# Editing a minibinder against a Bacillota N-acetyltransferase domain-containing protein

The target is an N-acetyltransferase domain-containing protein from a Bacillota bacterium.

Target sequence: MSIVYRELEQHEFARAMRIRIQVFVEEQKVPLQEEHDCFDLTARHFGVFLDGTCVGTGRLALQNGTGILGRLAILPEFRGCGLGRGLVQALIAAGQSRGIHEFLLGAQTHALDFYKKLGFRPEGELFLDGGIPHRMMRYETWEIEEMDQ

Starting binder: MKTREELERELAAGRLMERLKRAYEELKRRGRSGAHLPIWIRPDGSVAFYRDPELDPYREAYERAWAELVRLVSQ

Predicted starting complex, target first:
């Protein structure tokens, strides 16, 4: 079994959107009209592939030097095997390769511990997105050499 | 393994995505080029416009392209 995390080609966006509809709209009951947005048009979309089949997706938008992670979804039958963690790490690595060292995401409140283990820290107040409670979370990568005193 | 129908649907969605990106960029360009109607992105990611009849065809094209893409991938 091979696991590949990679950026999607434009024609593969339909697969990402289908997974997002299954997870957010059908499972989580997010209204279809709220599932997609204009960030889908400029973001880099990533997938996780098991033996060539796309089973999860996420996106990285770049805004004023910050990487905005979003729309992270793994099909239910493939959860619990570390695929979500690997996908987040791939998105961060993609941002780092472009000089991005600060990342934000809006985490569903039930997923806060998952992102904390990846180094994200919650900030700000709860807010609703798609009718589901979220908190913003921030991750900063450190590549700064310490300065001697 | 994709069926022929899945492959054709993905290719059609890719063409719609390309159309949608062009409609979005055209709408942004016209909104920035000195038109009296500014364009901004709401916190939920939707695109907002002040009323400018000269932008109506571009806004409508953008909204139609989204609707077509959503319908296609929801099948």

Every structure and binding outcome here is a model's prediction, and none has been measured.

## Leucine 20 to arginine, serine 74 to aspartate

What happens when the binder takes on charges in helices 1 and 3? The mutant is a poorer predicted binder, so the starting design remains the incumbent, our best so far. Binder Leu20 rests against target Leu41, while Ser74 grazes target Arg18, Ile21 and Leu32. A charge may suit the greasy leucine contact badly, but the model cannot place the mutant reliably, and either edit could be responsible.

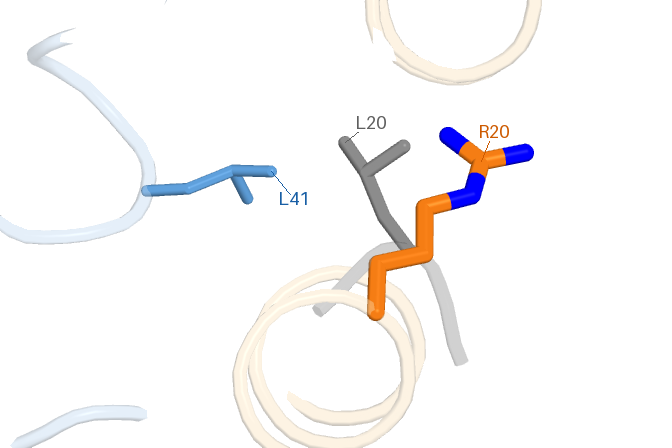
Leucine 20 to arginine near target Leu41, with the old side chain gray, the new one orange and the target blue. Each close-up shows one of several predicted models, with close polar atoms joined by dashes; a bond that most other predictions lack is treated as absent in the text.

## Aspartate 44 to tyrosine

Does it matter if a loop acid becomes aromatic? The edit is computed to be favorable and is carried forward. Binder Asp44 only brushes target Asp37, and Tyr44 finds no consistent partner. Separating two negative charges may help, though no new contact explains the gain.

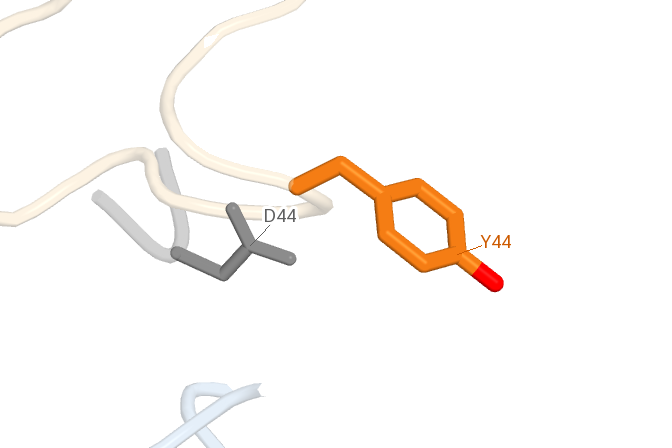
Aspartate 44 to tyrosine, with the old binder laid onto the new pose and no target residue near enough to draw.

## Glutamate 10 to histidine, tryptophan 40 to aspartate

What if helix 1 gives up an acid and the loop acquires one? By the model, this mutant is less likely to bind, and the incumbent stays. Binder Glu10 forms a salt bridge with target Arg15, while Trp40 has no regular contact. Histidine, mostly neutral, would probably replace that bridge poorly, but there is no dependable mutant pose to check.

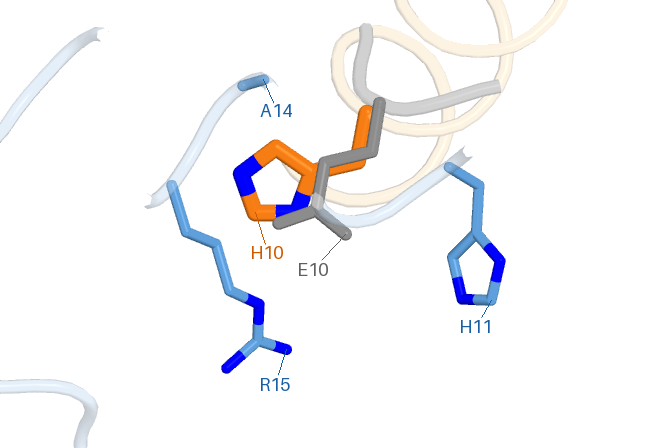
Glutamate 10 to histidine beside target His11, Ala14 and Arg15.

## Glutamate 10 to tyrosine, tryptophan 40 to methionine

How do more hydrophobic residues fare at the same positions? The pair is computed to be unfavorable and is dropped. Binder Tyr10 leans on target Ala14 in place of the bridge to Arg15, and Met40, like the tryptophan, has no lasting partner. Binder Leu69 gains target Met17, but binder Lys2 and Tyr62 lose target Arg15 and Leu41, respectively. The new packing apparently fails to cover the losses.

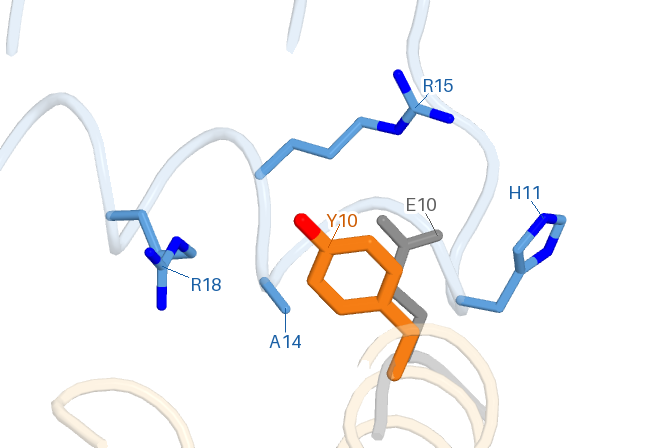
Glutamate 10 to tyrosine among target His11, Ala14, Arg15 and Arg18.

## Arginine 9 to glutamine, glutamate 10 to tyrosine

And if that tyrosine comes with a neutral neighbor? We get a poorer predicted binder than the incumbent. Binder Gln9 removes a positive charge near target Arg18, and Tyr10 lies against target Ala14 and Arg15. However, the salt bridge is gone, the pose shifts, and binder Lys2 and Met17 lose their packing against target Arg15 and Gln10. The missing bridge is a plausible common cause for both tyrosine mutants.

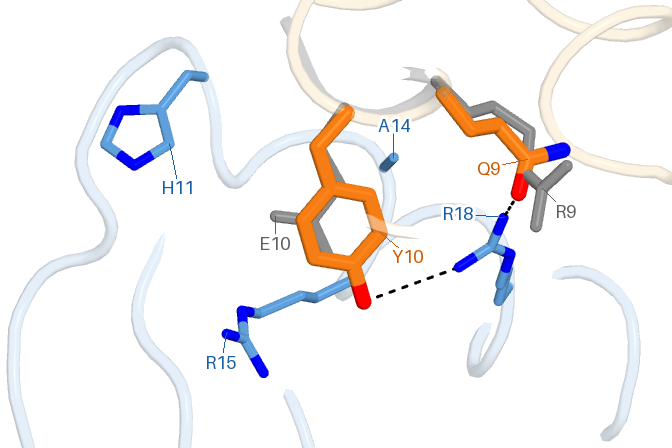
Arginine 9 to glutamine and glutamate 10 to tyrosine, with target His11, Ala14, Arg15 and Arg18.

## Lysine 21 to leucine, arginine 42 to histidine

What follows from replacing two long, basic side chains? The mutant is far less likely to bind, by the model, and is set aside. In helix 1, binder Lys21 hydrogen-bonds to target Gln10 and touches Leu41. In the loop, binder Arg42 forms a salt bridge with target Asp129, bonds to the Glu34 backbone and lies against Asp37. No reliable pose remains, perhaps because leucine's side chain cannot hydrogen-bond and histidine lacks arginine's reach and steady charge.

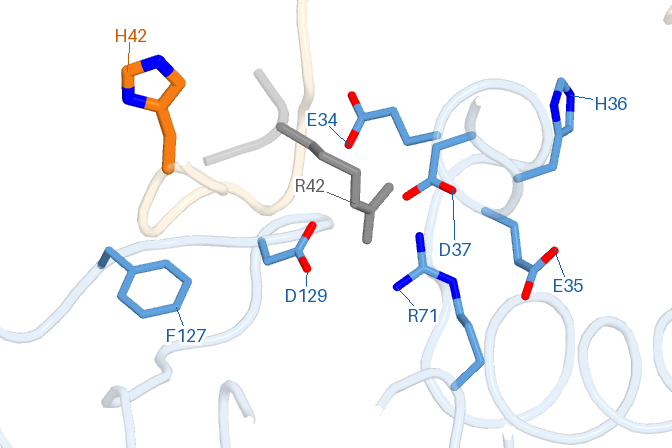
Arginine 42 to histidine, laid onto the earlier pose, with target residues including Glu34, Asp37 and Asp129.

## Leucine 69 to tyrosine

How does helix 3 take a ring at this position? Here the edit is computed to be unfavorable, so leucine stays. Binder Leu69 sits against target Phe13, whereas the mutant cannot be placed with confidence. The contacts leave the reason open.

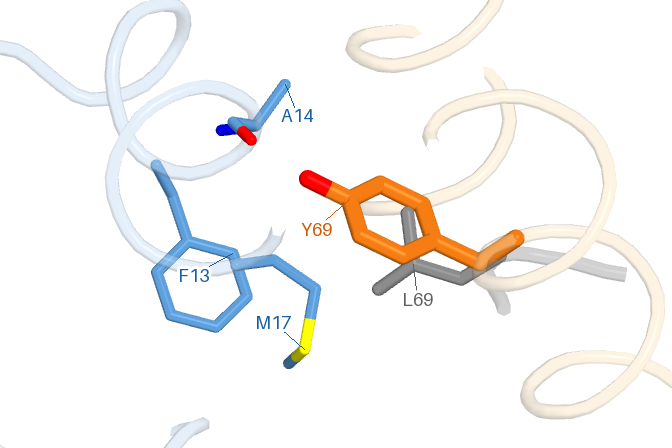
Leucine 69 to tyrosine near target Phe13, Ala14 and Met17.

## Lysine 2 to leucine, serine 74 to arginine

What if a positive charge leaves one end of the binder and appears at the other? This mutant is a better predicted binder and becomes the incumbent. Binder Leu2 keeps the packing against target Arg15 without lysine's like charge. Where Ser74 only skimmed target Ile21, Arg74 lies along it and forms a salt bridge with target Glu26. Both changes make electrostatic sense, and their contributions cannot be separated.

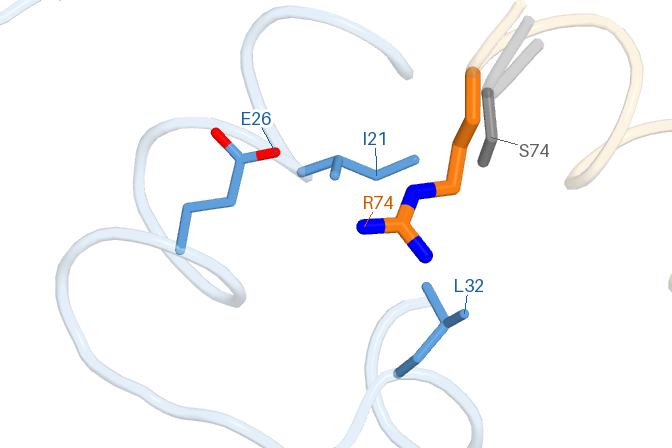
Serine 74 to arginine with target Ile21, Glu26 and Leu32.

## Tyrosine 24 to glutamate, valine 73 to alanine

What do smaller side chains do in helices 1 and 3? Together they are computed to be unfavorable, and neither is kept. Binder Tyr24 covers target Cys38 and Leu41, but Glu24 reaches only Leu41. Binder Ala73 retains target Met17 and a backbone hydrogen bond to Arg18, while giving up valine's packing against Ala14 and Arg18. Reduced nonpolar coverage may be the cost, even though binder Trp66 picks up target Phe13.

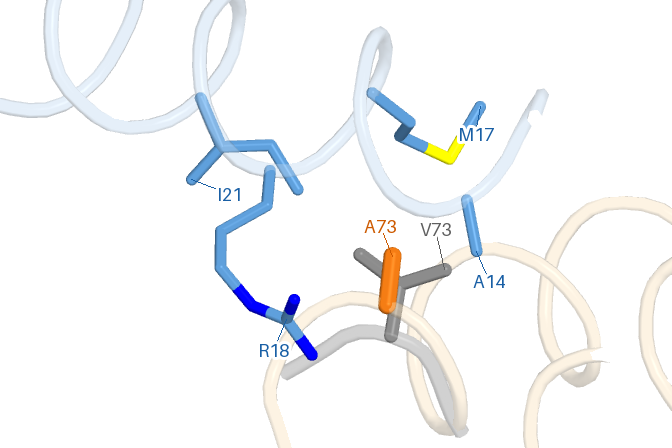
Valine 73 to alanine among target Ala14, Met17, Arg18 and Ile21.

## Arginine 9 to tryptophan, valine 73 to phenylalanine

What about two bulky aromatics? By the model, binding becomes less likely, and the incumbent holds. Binder Trp9 trades a like-charge encounter with target Arg18 for packing from Ala14 to Ile21 and a bond to the Ala14 backbone. Binder Phe73 leaves target Ala14 and Met17 and reaches Ile21, Gln22 and Glu26. The pose shifts, adding contacts elsewhere but breaking binder Glu10's salt bridge and binder Gly14's hydrogen bond to target Gln10. Extra packing may not repay displaced polar pairs.

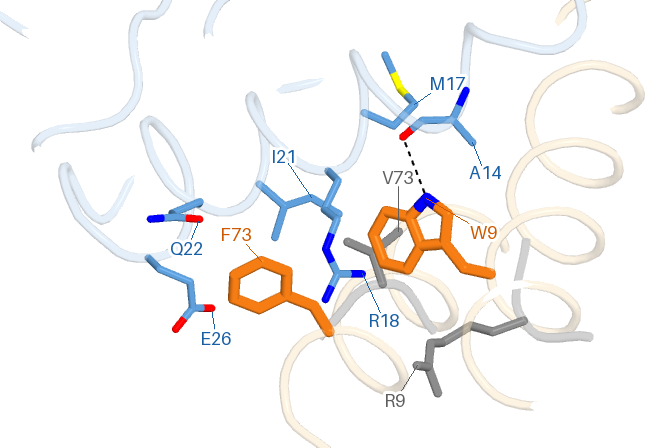
Arginine 9 to tryptophan and valine 73 to phenylalanine, the old binder laid onto the new pose, with target Ala14, Met17, Arg18, Ile21, Gln22 and Glu26.

## Glutamate 10 to proline, glutamate 18 to lysine

How does helix 1 respond when two acids are replaced? The result is a much poorer predicted binder, which is discarded. Binder Pro10 merely grazes target His11, with no bridge to Arg15, and Lys18 lacks glutamate's hydrogen bond to target Gln10. Proline may also disturb the helix, since its backbone cannot donate a hydrogen bond.

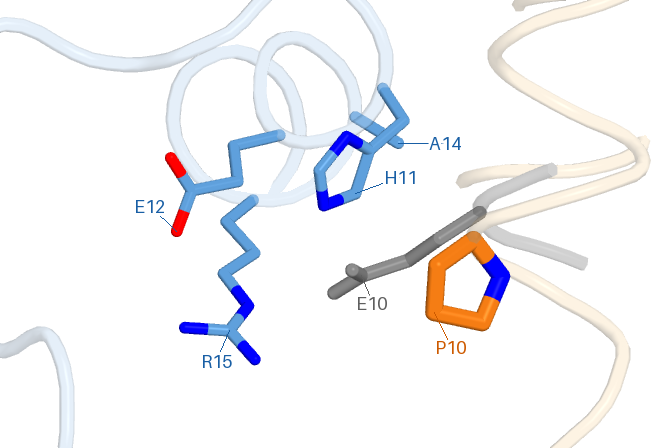
Glutamate 10 to proline beside target His11, Glu12, Ala14 and Arg15.

## Valine 47 to alanine, leucine 69 to tyrosine

What happens when Tyr69 returns alongside a trimmed helix 2? The pair is computed to be favorable and enters the incumbent. Binder Tyr69 keeps leucine's contact with target Phe13, adds Met17 and hydrogen-bonds to the Ala14 backbone, a good match for a ring tipped with a hydroxyl. Binder Trp66 also gains target Phe13, while Ala47 loses valine's contact with target Cys38. Since tyrosine alone fared worse earlier, its value seems to depend on context, whether Ala47 or the intervening Leu2 and Arg74.

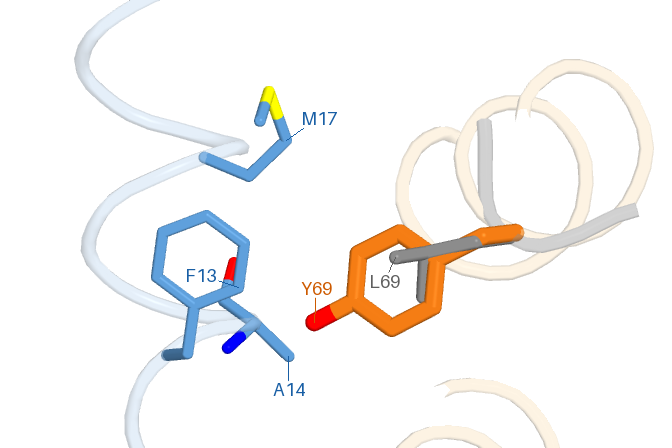
Leucine 69 to tyrosine with target Phe13, Ala14 and Met17.

## Aspartate 56 to alanine

Does removing an acid from helix 3 make a difference? The mutant is less likely to bind, by the model, so aspartate stays. Neither side chain touches the target consistently, and the contacts offer no explanation.

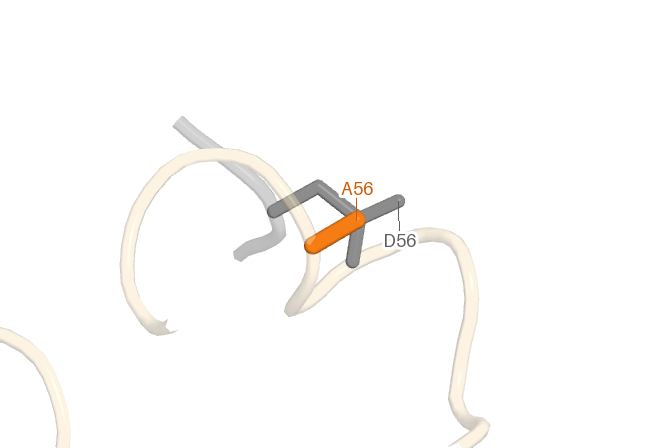
Aspartate 56 to alanine, with no target residue close enough to draw.

## Leucine 20 to isoleucine, tyrosine 24 to alanine

What comes of reshaping one helix 1 side chain and shortening another? The pair is computed to be about neutral, leaving the incumbent in place. Binder Ile20 meets target Leu41 as leucine does, but Ala24 loses target Cys38 and scarcely reaches Leu41. Binder Met17 and Lys21 also let go of target Leu41. The contacts do not show why these losses cost so little.

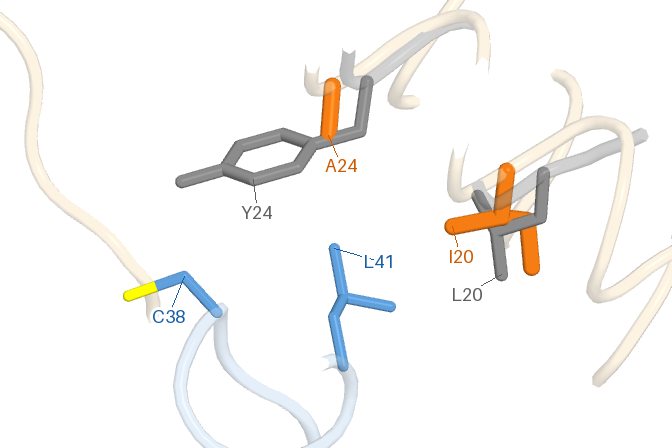
Leucine 20 to isoleucine and tyrosine 24 to alanine near target Cys38 and Leu41.

## Leucine 20 to isoleucine, isoleucine 41 to proline

And if Ile20 is paired with a loop proline? A better predicted binder emerges, and both edits are kept. Binder Ile20 still meets target Leu41. Binder Pro41 settles against target Met136, where isoleucine had no steady partner, and binder Pro38 gains target Cys38, although Glu10 loses target His11. Proline may hold the loop in a useful shape, but it is never tested alone.

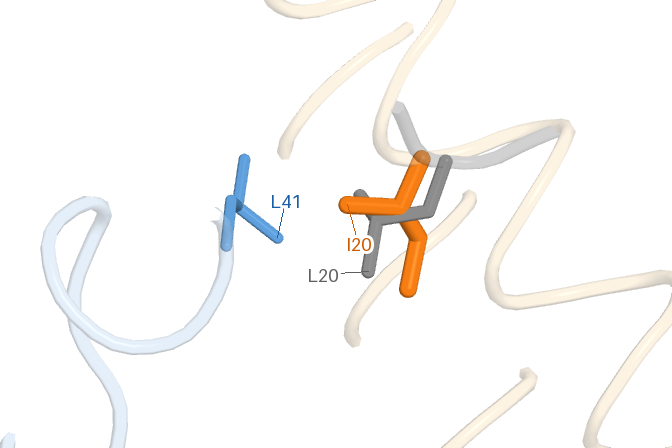
Leucine 20 to isoleucine beside target Leu41.

## Tyrosine 24 to isoleucine, glutamine 75 to asparagine

How do a branched residue in helix 1 and a shorter terminal amide fare? They are computed to be strongly unfavorable and are dropped. In the incumbent, Tyr24 spans target Cys38 and Leu41, and Gln75 makes a backbone hydrogen bond to target Arg18. The mutant has no trustworthy pose. Because alanine was tolerated at position 24, losing the ring is unlikely to be the whole explanation.

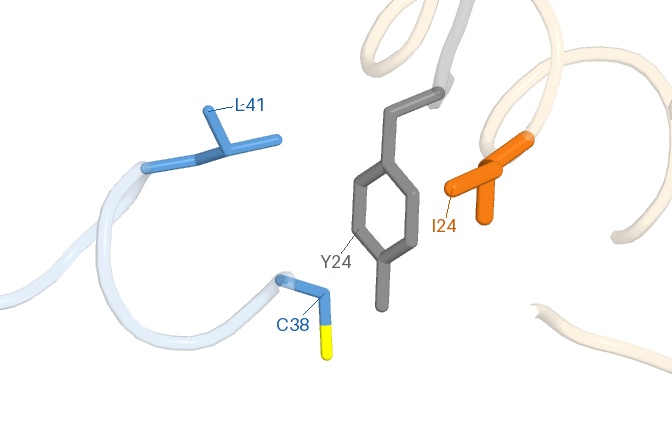
Tyrosine 24 to isoleucine, laid onto the earlier pose, with target Cys38 and Leu41.

## Tyrosine 24 to glutamine, tryptophan 66 to phenylalanine

What if one aromatic becomes an amide and another a smaller ring? By the model, this mutant is much less likely to bind, and the incumbent stands. Binder Trp66, in helix 3, touches target Phe13, Met17, His36, Asp40 and Leu41. Phenylalanine may be too small to span them, and Gln24 may cover target Cys38 and Leu41 poorly. The pose is uncertain, and neither edit can be blamed alone.

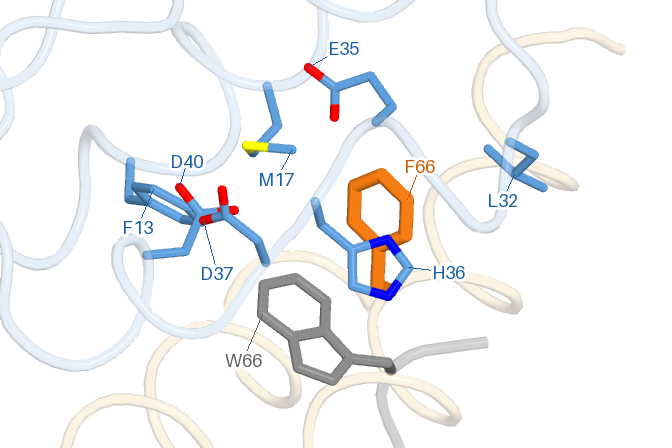
Tryptophan 66 to phenylalanine, with target residues including Phe13, Met17, His36 and Asp40.

## Tyrosine 44 to lysine, aspartate 56 to alanine

What does a more positive net charge bring? This mutant is more likely to bind, by the model, and takes over as incumbent. Binder Tyr44 by now rests against target Glu34, Asp129 and Gly130, yet Lys44 has no persistent contact, and position 56 still has none. Binder Trp40 gains a backbone hydrogen bond to target Gln63. Since Ala56 alone fared worse earlier, lysine or the combination may be responsible, perhaps through longer-range attraction to the target's acids.

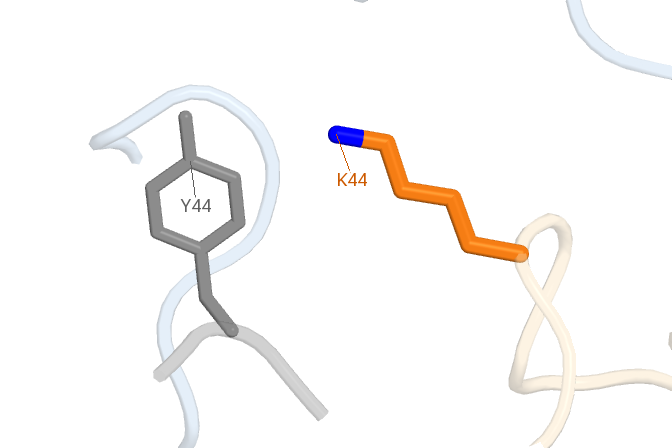
Tyrosine 44 to lysine, with the old binder laid onto the new pose and no target residue near enough to draw.

## Isoleucine 20 to leucine, alanine 47 to valine

What happens when two starting residues are restored? The reversal is computed to be unfavorable, so Ile20 and Ala47 remain. Either residue at binder position 20 meets target Leu41, and neither at 47 has a steady partner. Binder Met17, Lys21 and Trp40 even gain contacts with target Leu41, Gln10 and Leu105, respectively, so the contacts do not account for the decline.

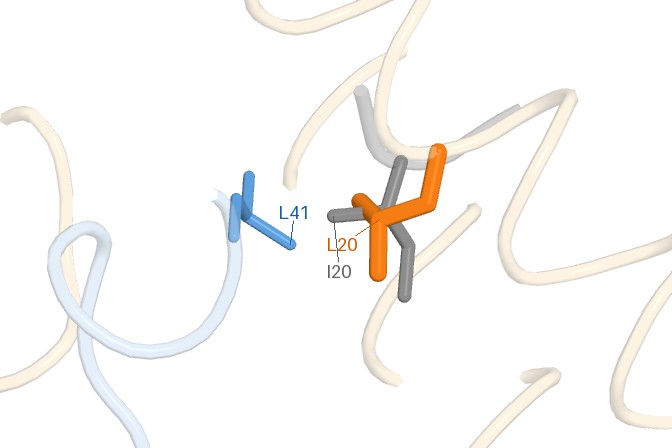
Isoleucine 20 to leucine beside target Leu41.

## What the predictions favor

The best design overall is the incumbent made by tyrosine 44 to lysine and aspartate 56 to alanine. It also carries Leu2, Ile20, Pro41, Ala47, Tyr69 and Arg74, and is a far better predicted binder than the start, with a confidently modelled interface.

Final binder: MLTREELERELAAGRLMERIKRAYEELKRRGRSGAHLPIWPRPKGSAAFYRDPELAPYREAYERAWAEYVRLVRQ

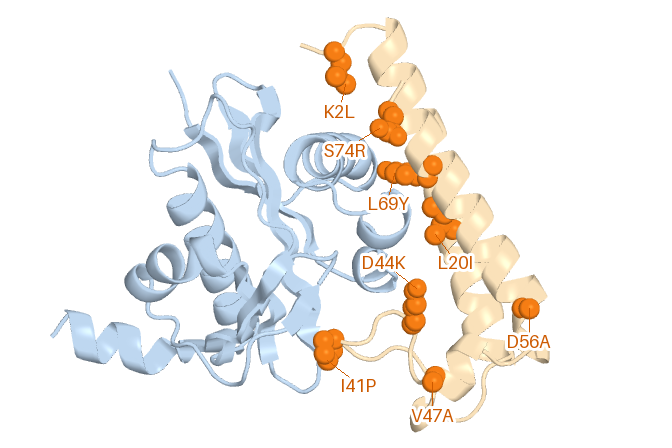
The final complex, with the target pale blue, the binder pale orange and side chains that differ from the start as orange spheres.

So what does this target want? The predictions favor large aromatics at binder positions 66 and 69, over target Phe13 and Met17, with compact valines at 70 and 73 alongside. Binder Ile20, Lys21 and Tyr24 cover target Leu41, although the ring at 24 is dispensable in one pairing. In the binder's loop, Pro38 and Pro43 lie along target Asp37 to Phe39, and Trp40 meets a hydrophobic patch of target Phe39, Ile68, Leu104 and Met136.

Around this packing, the predictions favor complementary charge: binder Glu10 and an uncharged Leu2 facing target Arg15, and binder Arg74 facing target Glu26. Every mutant that loses the Glu10 salt bridge is a poorer predicted binder.

The model disfavors mutants that put a charge at binder position 20, shrink Trp66, resize Val73 or replace Lys21 and Arg42 together. These warnings all come from paired edits, so they apply most securely to the combinations tried. As Tyr69 and Ala56 show, an edit computed to be unfavorable alone can still belong to a better predicted binder.